The starting design was a 124-residue nanobody (VHH) modelled against the probable mitochondrial tetraacyldisaccharide 4'-kinase (LPXK) of Arabidopsis thaliana, which it held through its CDR3 loop. All structures and binding outcomes described here were computed rather than measured.

Target sequence: IASSLYGVALQIRRSLYRYSLLQKHRLPVPVISVGNLSWGGNGKTPMVEYISQFLVDSGLTPLILTRGYAGGDEVKMLERHLRGGPVKIGVGANRAATAALFLDKYGCVDSSSLRSFFDLHERAQVWTISEKIGCIILDDGMQHWSLSRDLEIVMLNGLNPWGNGHLMPHGPLREPLLALERADVAVVHHVDLITKQSLRDIENMIQGFKKSIPIFYSKMVPKYLFDVKNARSHVALEALRCASVLCVSAIGSADAFVKSIEMTGAHYVDRLDFSDHHLFEAEDVETMSRRAKGLEHKSNCKPIIVVTEKDYDRDPEILKCLDSYTVLVLCSELQITPILETDVDSFNYTLMKALAAKFYVSS

Starting nanobody: QVQLVESGGGVVQPGRSLRLSCAASGFTFSSYLMGWYRQAPGKQRELVASISSGGSTINYADSVKGRFTISRDNSKNTMYLQMNSLKPEDTAVYYCARVQVYETSGKYEVFDYWGQGTQVTVSS

Predicted starting complex, target first:
């Protein structure tokens, strides 16, 4: 019943925009929305980071806009990853108001400079990074209809793209699947963890709603670890080879995390799963210690405790209380995966081409 | 209706301490990043300290680091500023403020509601 009420609310909102009773704001810089249709494990935040870093490497300052949900796990991780660089991350409940305030504070790159930047013939030029905002990225932006976007990217969890097919709260869907018609690009995440048949089924479903939509693929690639007691440390993944490892997580994709650790060549892998977004307490640290001691007895070697970046960023200090054990944080990056003949350059080209189109429409 | 009421100001000698309180009402206090600002005569209002909704992220102006401590009690809807080792330069009206928008770097914050302010005077 609650899902039916939610569905009615979505229809009312759609009608308000259709009949121009609510208005969309247009911004003076390109707007990319990265969103999803369902909660959990979609690769949304890693994709926001990927796009922002691509723009920075190309010489343009992005502004990431987020609402700052309770806990702010993704915001904390994103900030840690982007700290020291030119990316700006703005937090506020009203995305349009937040955008306006930041554009007023920092300025925006003018239209002619943006046109030159996105012109593919001029990409060979080295662009100098500036404090002025050149592009806005809406983190979790698909359901935020009050801002016009120039590119709608929809992330799908390859392991569970549709949930049970029902809207919240009965199922994990935030909108009906028909909402895929609004997507300009679809990205299937975790493609390394699903069968080719599952991937084809997902593609067919997407194309059933929008036949010509470009579909890209992504995965999380482990890169290194760091010690919770020294966040500047870099530990090679090979340190886990032949080790006994206790995986501890409070995330929506615990299976993907554990599988990533198993692929490092660890000899013995045990796991301690908490509910998604669980904030670790002193009692939980004691549980981790007891579990690690049990594994130590069973394996005759001191285990390494491995946590996710999200769990670390929620409360970096609580994990330091595990004095008796090495506690490492697994750091992964999003990679656009060439499965068929599609490659990384094709995704980046599609992104740039779509944003360039903003400047070729006559006004 | 959002209300922010400061208290605890006064006149003190250099080197002494004061504790400011900000009582909040009319909104869900535990959901907002909050800050203390001050304005000396003839000067612009400046950030003194800010504290995240859960209390885990705290920022201080360089001029007060090590001397001032911001805290909050979400069960009492109250924010505090403990001011130790007060200097004549700390003389100002101190305001409690609610943050509307912020940049995660700490370089930019926009406040939408302010209290009336409480006077702190540090003089011999």
């Amino acid at each position: 019943i609650a899902s039916s009420l939610y569905g009615v609310a979505l229809q009312i909102r759609r009608s308000l925009y259709r009949y121009s009773l609510l208005q969309k704001h247009r911004l003076p810089v390109p707007v990319i929305s990265v969103g999803n249709l369902s909660w959990g494990g979609n690769g949304k935040t890693p994709m926001v980071e990927y796009i922002s870093q691509f723009l920075v490497d190309s010489g343009l300052t992005p502004l990431i806009l987020t609402r700052g949900y309770a806990g702010g796990d993704e915001v904390k991780m994103l900030e840690r990853h982007l700290r020291g660089g030119p990316v700006k991350i703005g937090v506020g409940a009203n995305r349009a108001a937040t955008a306006a305030l930041f554009l007023d504070k920092y300025g925006c790159v003018d239209s002619s400079s943006l046109r030159s930047f996105f012109d593919l013939h001029e990409r060979a030029q080295v662009w100098t990074i500036s404090e002025k905002i050149g592009c806005i990225i809406l983190d979790d932006g698909m359901q935020h209809w009050s801002l016009s976007r120039d590119l709608e990217i929809v992330m799908l969890n390859g392991l569970n793209p549709w949930g049970n097919g029902h809207l919240m709260p009965h199922g994990p869907l935030r909108e009906p699947l028909l909402a895929l018609e609004r997507a300009d690009v679809a990205v299937v995440h975790h493609v390394d963890l699903i069968t080719k048949q599952s991937l084809r089924d997902i593609e067919n479903m997407i194309q059933g709603f929008k036949k010509s939509i470009p579909i890209f693929y992504s995965k999380m690639v482990p890169k290194y670890l760091f010690d919770v007691k020294n966040a500047r440390s870099h530990v090679a993944l090979e340190a886990l080879r032949c080790a006994s490892v206790l995986c501890v997580s409070a995330i929506g994709s615990a299976d993907a995390f554990v599988k990533s650790i198993e692929m490092t060549g660890a000899h013995y892998v045990d796991r301690l799963d908490f509910s998604d977004h669980h904030l670790f307490e002193a009692e939980d640290v004691e549980t981790m210690s007891r579990r690690a001691k049990g594994l130590e007895h069973k394996s005759n070697c001191k285990p390494i405790i491995v946590v996710t970046e999200k769990d670390y960023d929620r409360d970096p200090e609580i994990l330091k209380c595990l004095d008796s054990y090495t506690v490492l944080v697994l750091c992964s990056e999003l990679q656009i995966t060439p499965i068929l003949e599609t490659d990384v350059d094709s995704f980046n080209y599609t992104l740039m081409k779509a944003l360039a189109a903003k400047f070729y429409v006559s006004s | 209706q959002v209300q922010l009421v400061e208290s605890g100001g006064g006149v003190v000698q250099p080197g002494r301490s004061l504790r400011l309180s900000c009582a909040a009402s009319g909104f869900t206090f535990s959901s907002y990043l909050m800050g203390w600002y001050r304005q000396a005569p003839g000067k612009q209002r400046e950030l003194v300290a800010s504290i995240s909704s859960g209390g885990s992220t705290i920022n201080y102006a360089d001029s007060v680091k090590g001397r001032f401590t911001i805290s909050r009690d979400n069960s009492k809807n109250t924010m505090y500023l403990q001011m130790n080792s007060l200097k004549p330069e700390d003389t100002a009206v101190y305001y409690c403020a609610r943050v509307q928008v912020y940049e995660t770097s700490g370089k930019y914050e926009v406040f939408d509601y302010w209290g009336q302010g409480t006077q702190v005077t540090v003089s011999s």

Residues were numbered sequentially along each chain, without an antibody numbering scheme. Binder Tyr102 and Thr104 formed backbone-to-backbone hydrogen bonds with Val91 and Ile89, respectively, in a target strand. Binder Val101, Glu103, Tyr108 and Val110 covered a helical target surface made of Thr98, Leu101, Phe102, Lys105 and Tyr106. This design served as the current lead at the outset, and each variant was made from, and compared with, the lead of the time.

The first variant paired V101M and Y102F in CDR3 and was expected to reduce affinity greatly. Binder Val101 had rested against target Thr98, Leu101 and Phe102, and Tyr102 against target Val91. The variant could not be placed reliably, so neither new contacts nor the share of each change could be established.

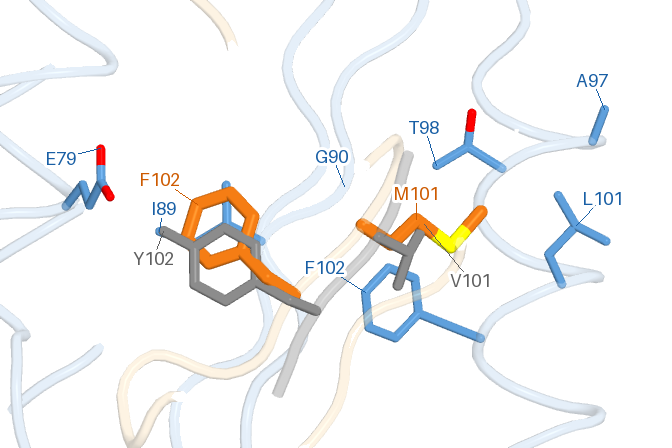
V101M and Y102F near target Ile89, Thr98, Leu101 and Phe102, with the old binder laid onto the new pose, old side chains gray, new ones orange and target residues blue. The close-ups each come from a single predicted structure, whose polar contacts are dashed; the description keeps to bonds found in a majority of the models.

L33A in CDR1, together with T104I in CDR3, was expected to enhance affinity slightly. Binder position 33 made no stable contact in either form. Ile104 kept the backbone bond to target Ile89 and the packing on Glu79 and Ile89, and also reached Val75. This added nonpolar contact may have helped, although it was not tested alone. Both changes entered the current lead.

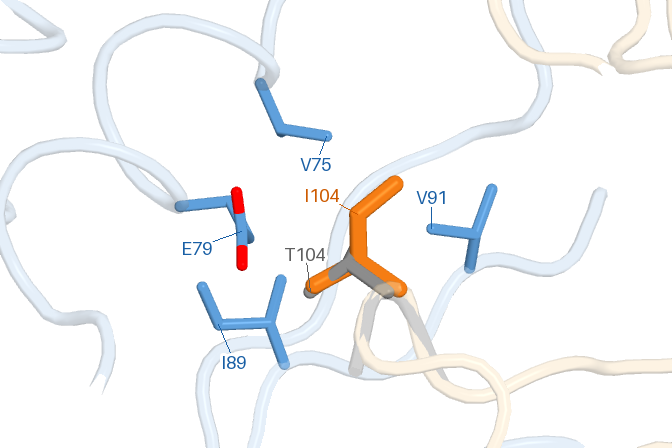
T104I beside target Val75, Glu79, Ile89 and Val91.

S50V in CDR2 came with the reversion I104T, a pair predicted as likely to reduce affinity. Binder position 50 had no lasting contact before or after. Thr104 hydrogen-bonded to target Glu79 but gave up Val75, and the pose shifted, which left the cause uncertain. The current lead was retained.

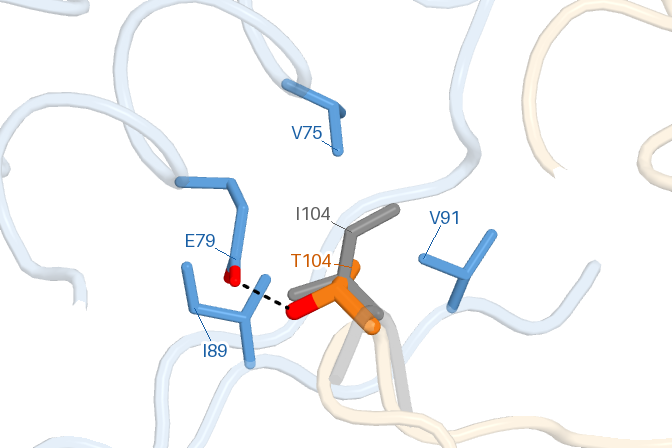
I104T beside target Val75, Glu79, Ile89 and Val91.

A variant combining S31D in CDR1, S56D and T57Y in CDR2, and I104T was expected to enhance affinity, and it became the current lead. Where Ser31 had only grazed target Arg67 and Ala93, Asp31 formed a salt bridge with Arg67. Binder position 56 traded a hydrogen bond to target Asp73 for packing on Lys76. Tyr57 made only light contacts, and Thr104 held target Ile89 while losing Val75 and Glu79. Placing acids beside two basic target residues plausibly contributed, though no change was isolated.

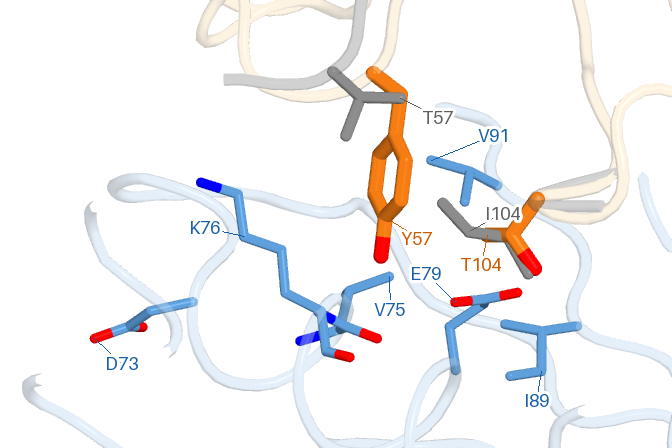
I104T and T57Y with target Asp73, Val75, Lys76, Glu79 and Ile89.

On its own, A33Y in CDR1 was expected to reduce affinity. Ala33 had made no persistent contact, and the tyrosine merely brushed target Gly68. The ring may have crowded neighbouring binder loops for little return, but the contacts did not establish this. Alanine stayed.

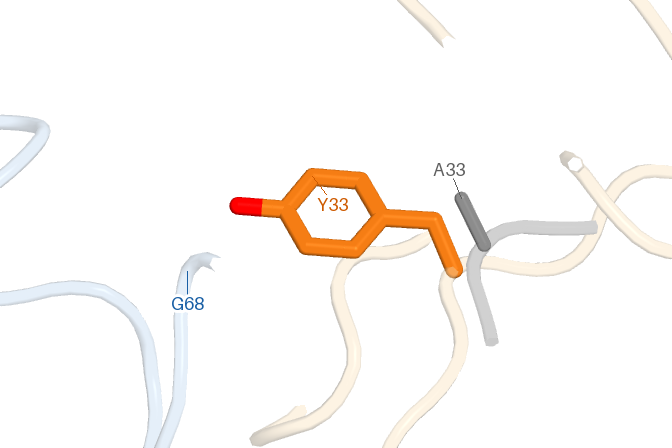
A33Y near target Gly68.

Y57E and T104I together were expected to reduce affinity. Ile104 packed on target Val75, Glu79, Ile89 and Val91, and binder Tyr102 gained target Ala70. However, Glu57 only skimmed target Gly71, and binder Asp56 lost its packing on target Lys76. Broader CDR3 packing perhaps failed to offset a disturbed CDR2, and neither change was kept.

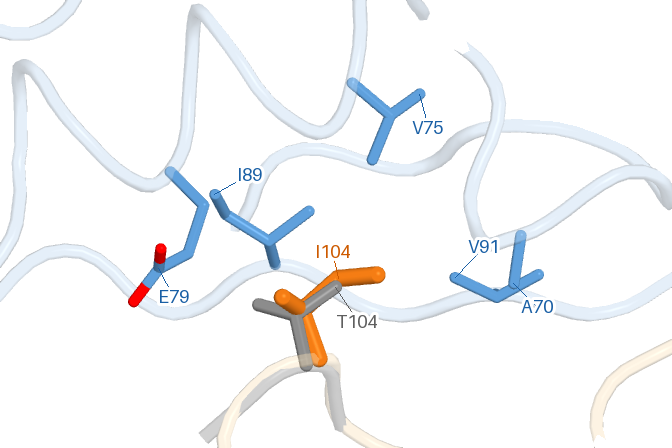
T104I among target Ala70, Val75, Glu79, Ile89 and Val91.

With Y57T in CDR2 and K107E in CDR3, predicted affinity was essentially unchanged. Thr57 lightly touched target Lys76, on which binder Asp56 no longer packed. Binder residue 107 only grazed target Tyr106 with either charge, consistent with a peripheral role. The current lead stood.

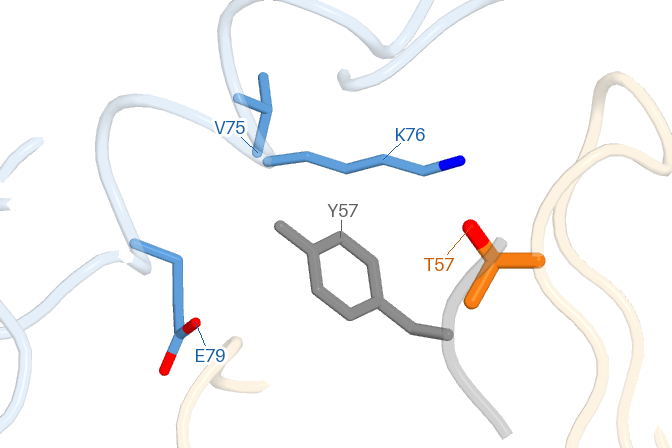
Y57T beside target Val75, Lys76 and Glu79.

The CDR3 changes Y102W, G106T and K107G were expected to reduce affinity sharply and were discarded. Trp102 preserved the contacts with target Val91, Thr106 brushed target Lys105 and Tyr106, and Gly107 had no stable partner. Binder Glu103 gained a salt bridge to target Lys105, but Tyr108 lost its hydrogen bond and packing with target Leu101, and Asp56 its packing on target Lys76. Because glycine permits unusual backbone angles, moving it may have reshaped the loop.

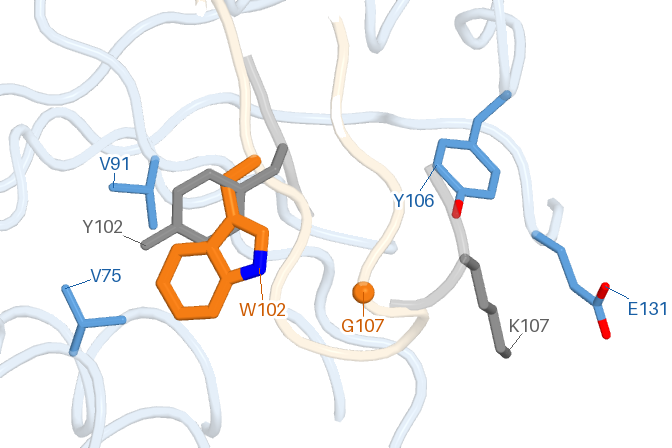
Y102W and K107G with target Val75, Val91, Tyr106 and Glu131.

Combining S53Y and Y57T in CDR2 left expected affinity about the same. Ser53 had scarcely reached target Gly68, whereas Tyr53 hydrogen-bonded to the backbone of target Gly68 and Tyr69 and packed on both and on Ala70. Thr57 remained marginal, and binder Thr104 gained a hydrogen bond to target Glu79. The extra contacts brought no evident net benefit, and the variant was set aside.

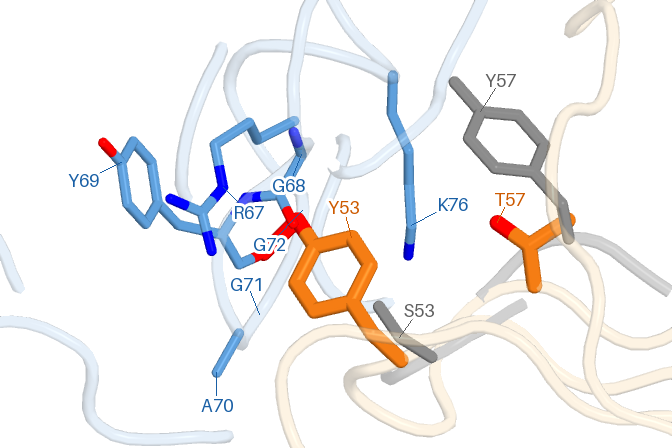
S53Y and Y57T with the target stretch from Arg67 to Gly72 and with Lys76.

S50L and Y57T in CDR2, joined by E109R in CDR3, were expected to enhance affinity. None of the new side chains contacted the target consistently, so direct contacts did not explain the gain. All three passed into the current lead, in which binder Asp56 formed a salt bridge with target Lys76.

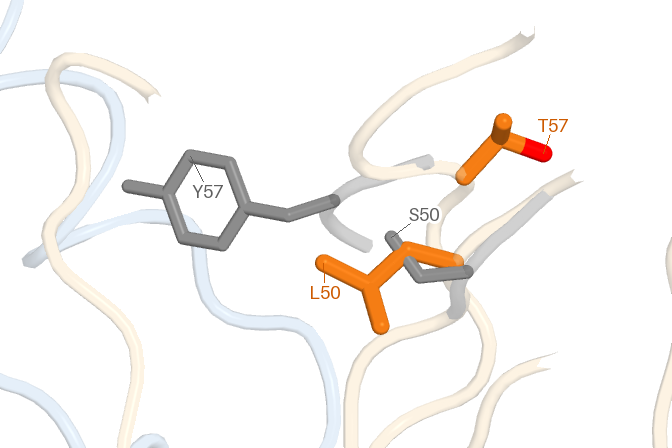
Y57T and S50L, with the old binder laid onto the new pose and no target residue near enough to draw.

Introducing S30R, T57Y and Y102W, one in each CDR, made little difference to predicted affinity. Arg30 and Tyr57 gained only glancing contacts with target Tyr69 and Lys76, respectively, and Trp102 held target Val91 as tyrosine had. Binder Ser53 packed on target Tyr69, while Asp56 exchanged its salt bridge with target Lys76 for a backbone hydrogen bond and approached the like-charged Asp73. Gains and losses may have cancelled, and nothing was carried forward.

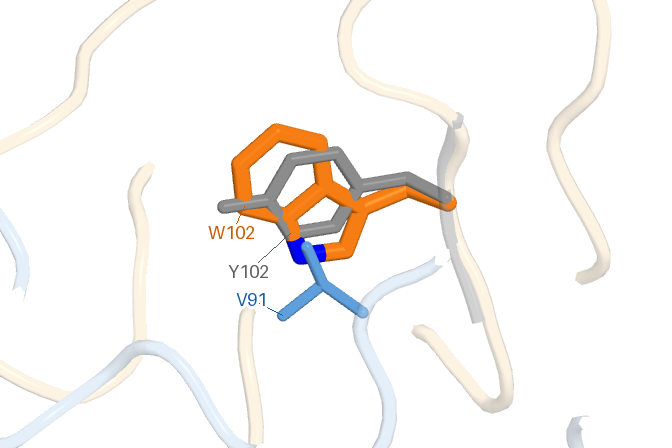
Y102W beside target Val91.

For T57W in CDR2 with Q100K and Y102W in CDR3, affinity was expected to stay level. Unlike Thr57, Trp57 packed on target Val75, Lys76 and Glu79. Binder positions 100 and 102 kept their respective target partners, Leu101 and Val91. A backbone hydrogen bond again replaced the salt bridge of binder Asp56, possibly offsetting the new packing. The current lead remained in place.

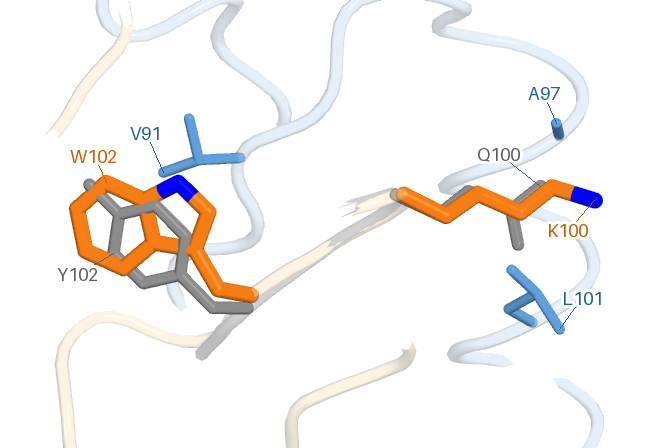
Q100K and Y102W with target Val91, Ala97 and Leu101.

The single CDR3 change T104Q was expected to reduce affinity severely. Thr104 had packed on target Glu79 and Ile89 while pairing with the Ile89 backbone, but with glutamine no dependable binding pose emerged. Threonine and isoleucine both branch at the beta carbon and favor extended backbones, which suggests that this site suited a compact, branched residue. Threonine was kept.

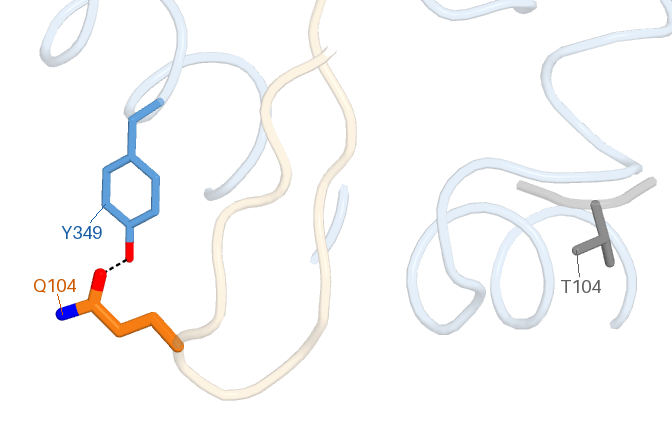
T104Q near target Tyr349, with the old binder laid onto the new pose.

G35A in CDR1, I58T in CDR2 and Q100K in CDR3 were together predicted to be neutral for affinity and were not adopted. Binder positions 35 and 58 made no sustained contact, and Lys100 lay on target Leu101 as glutamine had. Binder Glu103 gained packing on target Lys88, Thr104 lost it on target Glu79, and the Asp56 salt bridge gave way to a backbone hydrogen bond.

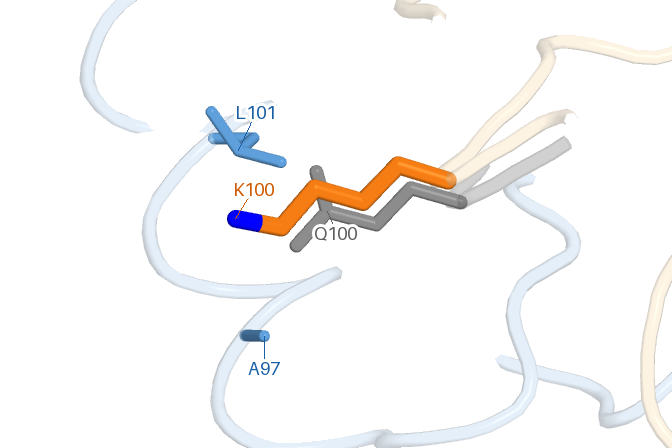
Q100K beside target Ala97 and Leu101.

Made alone, Y102W was expected to reduce affinity. The larger ring found no new partner, keeping the backbone bond and packing with target Val91. Binder Asp56 swapped its salt bridge to target Lys76 for a backbone hydrogen bond and reached Leu279, while binder Thr57 packed on Lys76. The same swap had occurred in neutral variants, so it did not by itself explain the decline. The current lead kept tyrosine.

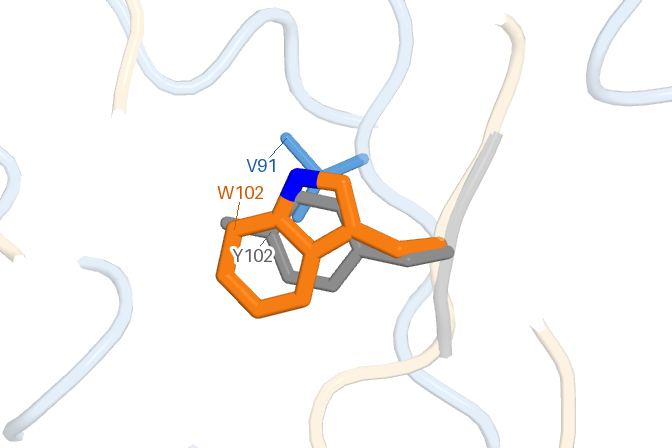
Y102W against target Val91.

When L50F and T57W in CDR2 accompanied Y102W, the variant was expected to enhance affinity and became the current lead. Trp57 covered target Val75, Lys76 and Glu79, where a broad ring could meet valine and the aliphatic stems of the charged residues. Trp102 retained target Val91, and binder Asp56 again traded its salt bridge for a backbone hydrogen bond. Both tryptophans had been neutral alongside Q100K, which pointed to a role for Phe50. Like leucine, it made no steady contact with the target, so it may have supported the binder's loops.

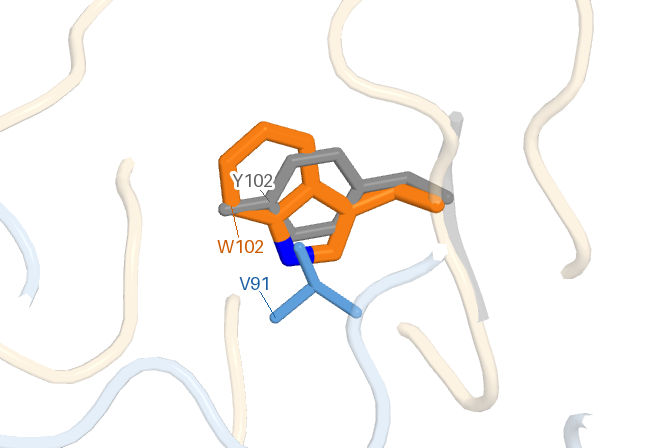
Y102W with target Val91.

V101F and Y108D in CDR3 were expected to reduce affinity by a wide margin and were dropped. Binder Phe101 met the same target residues as valine. Asp108 formed a salt bridge with target Lys105 but lacked the tyrosine's hydrogen bond to the Leu101 backbone and its packing on Leu101, Phe102 and Lys105. Binder Glu103 also bridged to Lys105 and Asp56 packed on target Lys76, while Trp57 lost target Val75 and Gln100 lost target Leu101. Charge pairs probably could not replace the aromatic cover, although the bulk of Phe101 may also have mattered.

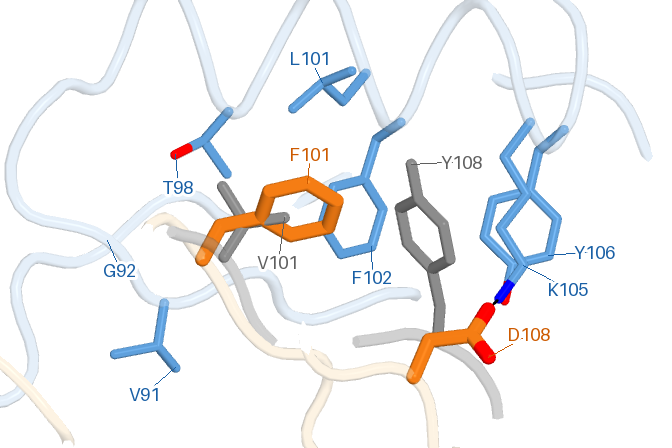
V101F and Y108D with target Thr98, Leu101, Phe102, Lys105 and Tyr106.

The best design overall carried S31D, L33A, S50F, S56D, T57W, Y102W and E109R. Together these changes were expected to enhance affinity greatly over the start, and the interface was modelled with confidence.

Final nanobody: QVQLVESGGGVVQPGRSLRLSCAASGFTFSDYAMGWYRQAPGKQRELVAFISSGGDWINYADSVKGRFTISRDNSKNTMYLQMNSLKPEDTAVYYCARVQVWETSGKYRVFDYWGQGTQVTVSS

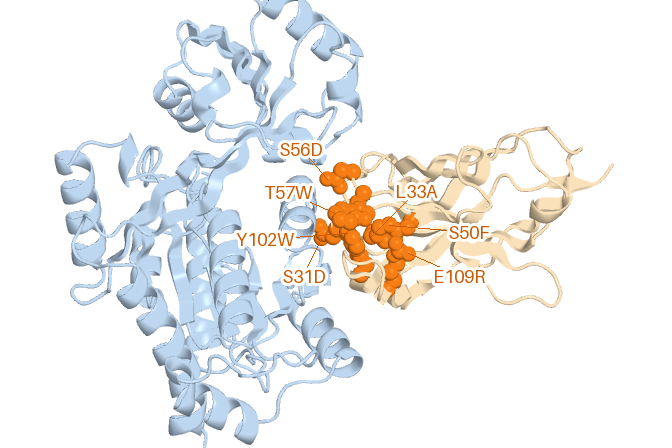
The whole final complex, with the target pale blue, the binder pale orange and side chains that differ from the start as orange spheres.

The predictions favored a binder whose CDR3 paired with the target strand and covered the adjacent helical surface. Binder position 102 carried an aromatic residue on target Val91, with tryptophan favored only in combination. Position 104 suited a beta-branched residue on target Ile89, with the choice of threonine or isoleucine depending on the accompanying changes. On the helix, the preferred binder residues were a compact hydrophobic Val101 and an aromatic, hydrogen-bonding Tyr108 over target Leu101 and Phe102, with Glu103 bonded to target Tyr106.

Outside CDR3, the predictions favored acidic binder residues at 31 and 56, near target Arg67 and Lys76, a small residue at 33, and Trp57 across target Val75, Lys76 and Glu79 when binder Phe50 was also present. They disfavored glutamine at binder position 104 and tyrosine at 33, as well as combinations that enlarged Val101, replaced Tyr108 with an acid or moved the CDR3 glycine. Additional contacts alone were an unreliable guide to predicted affinity.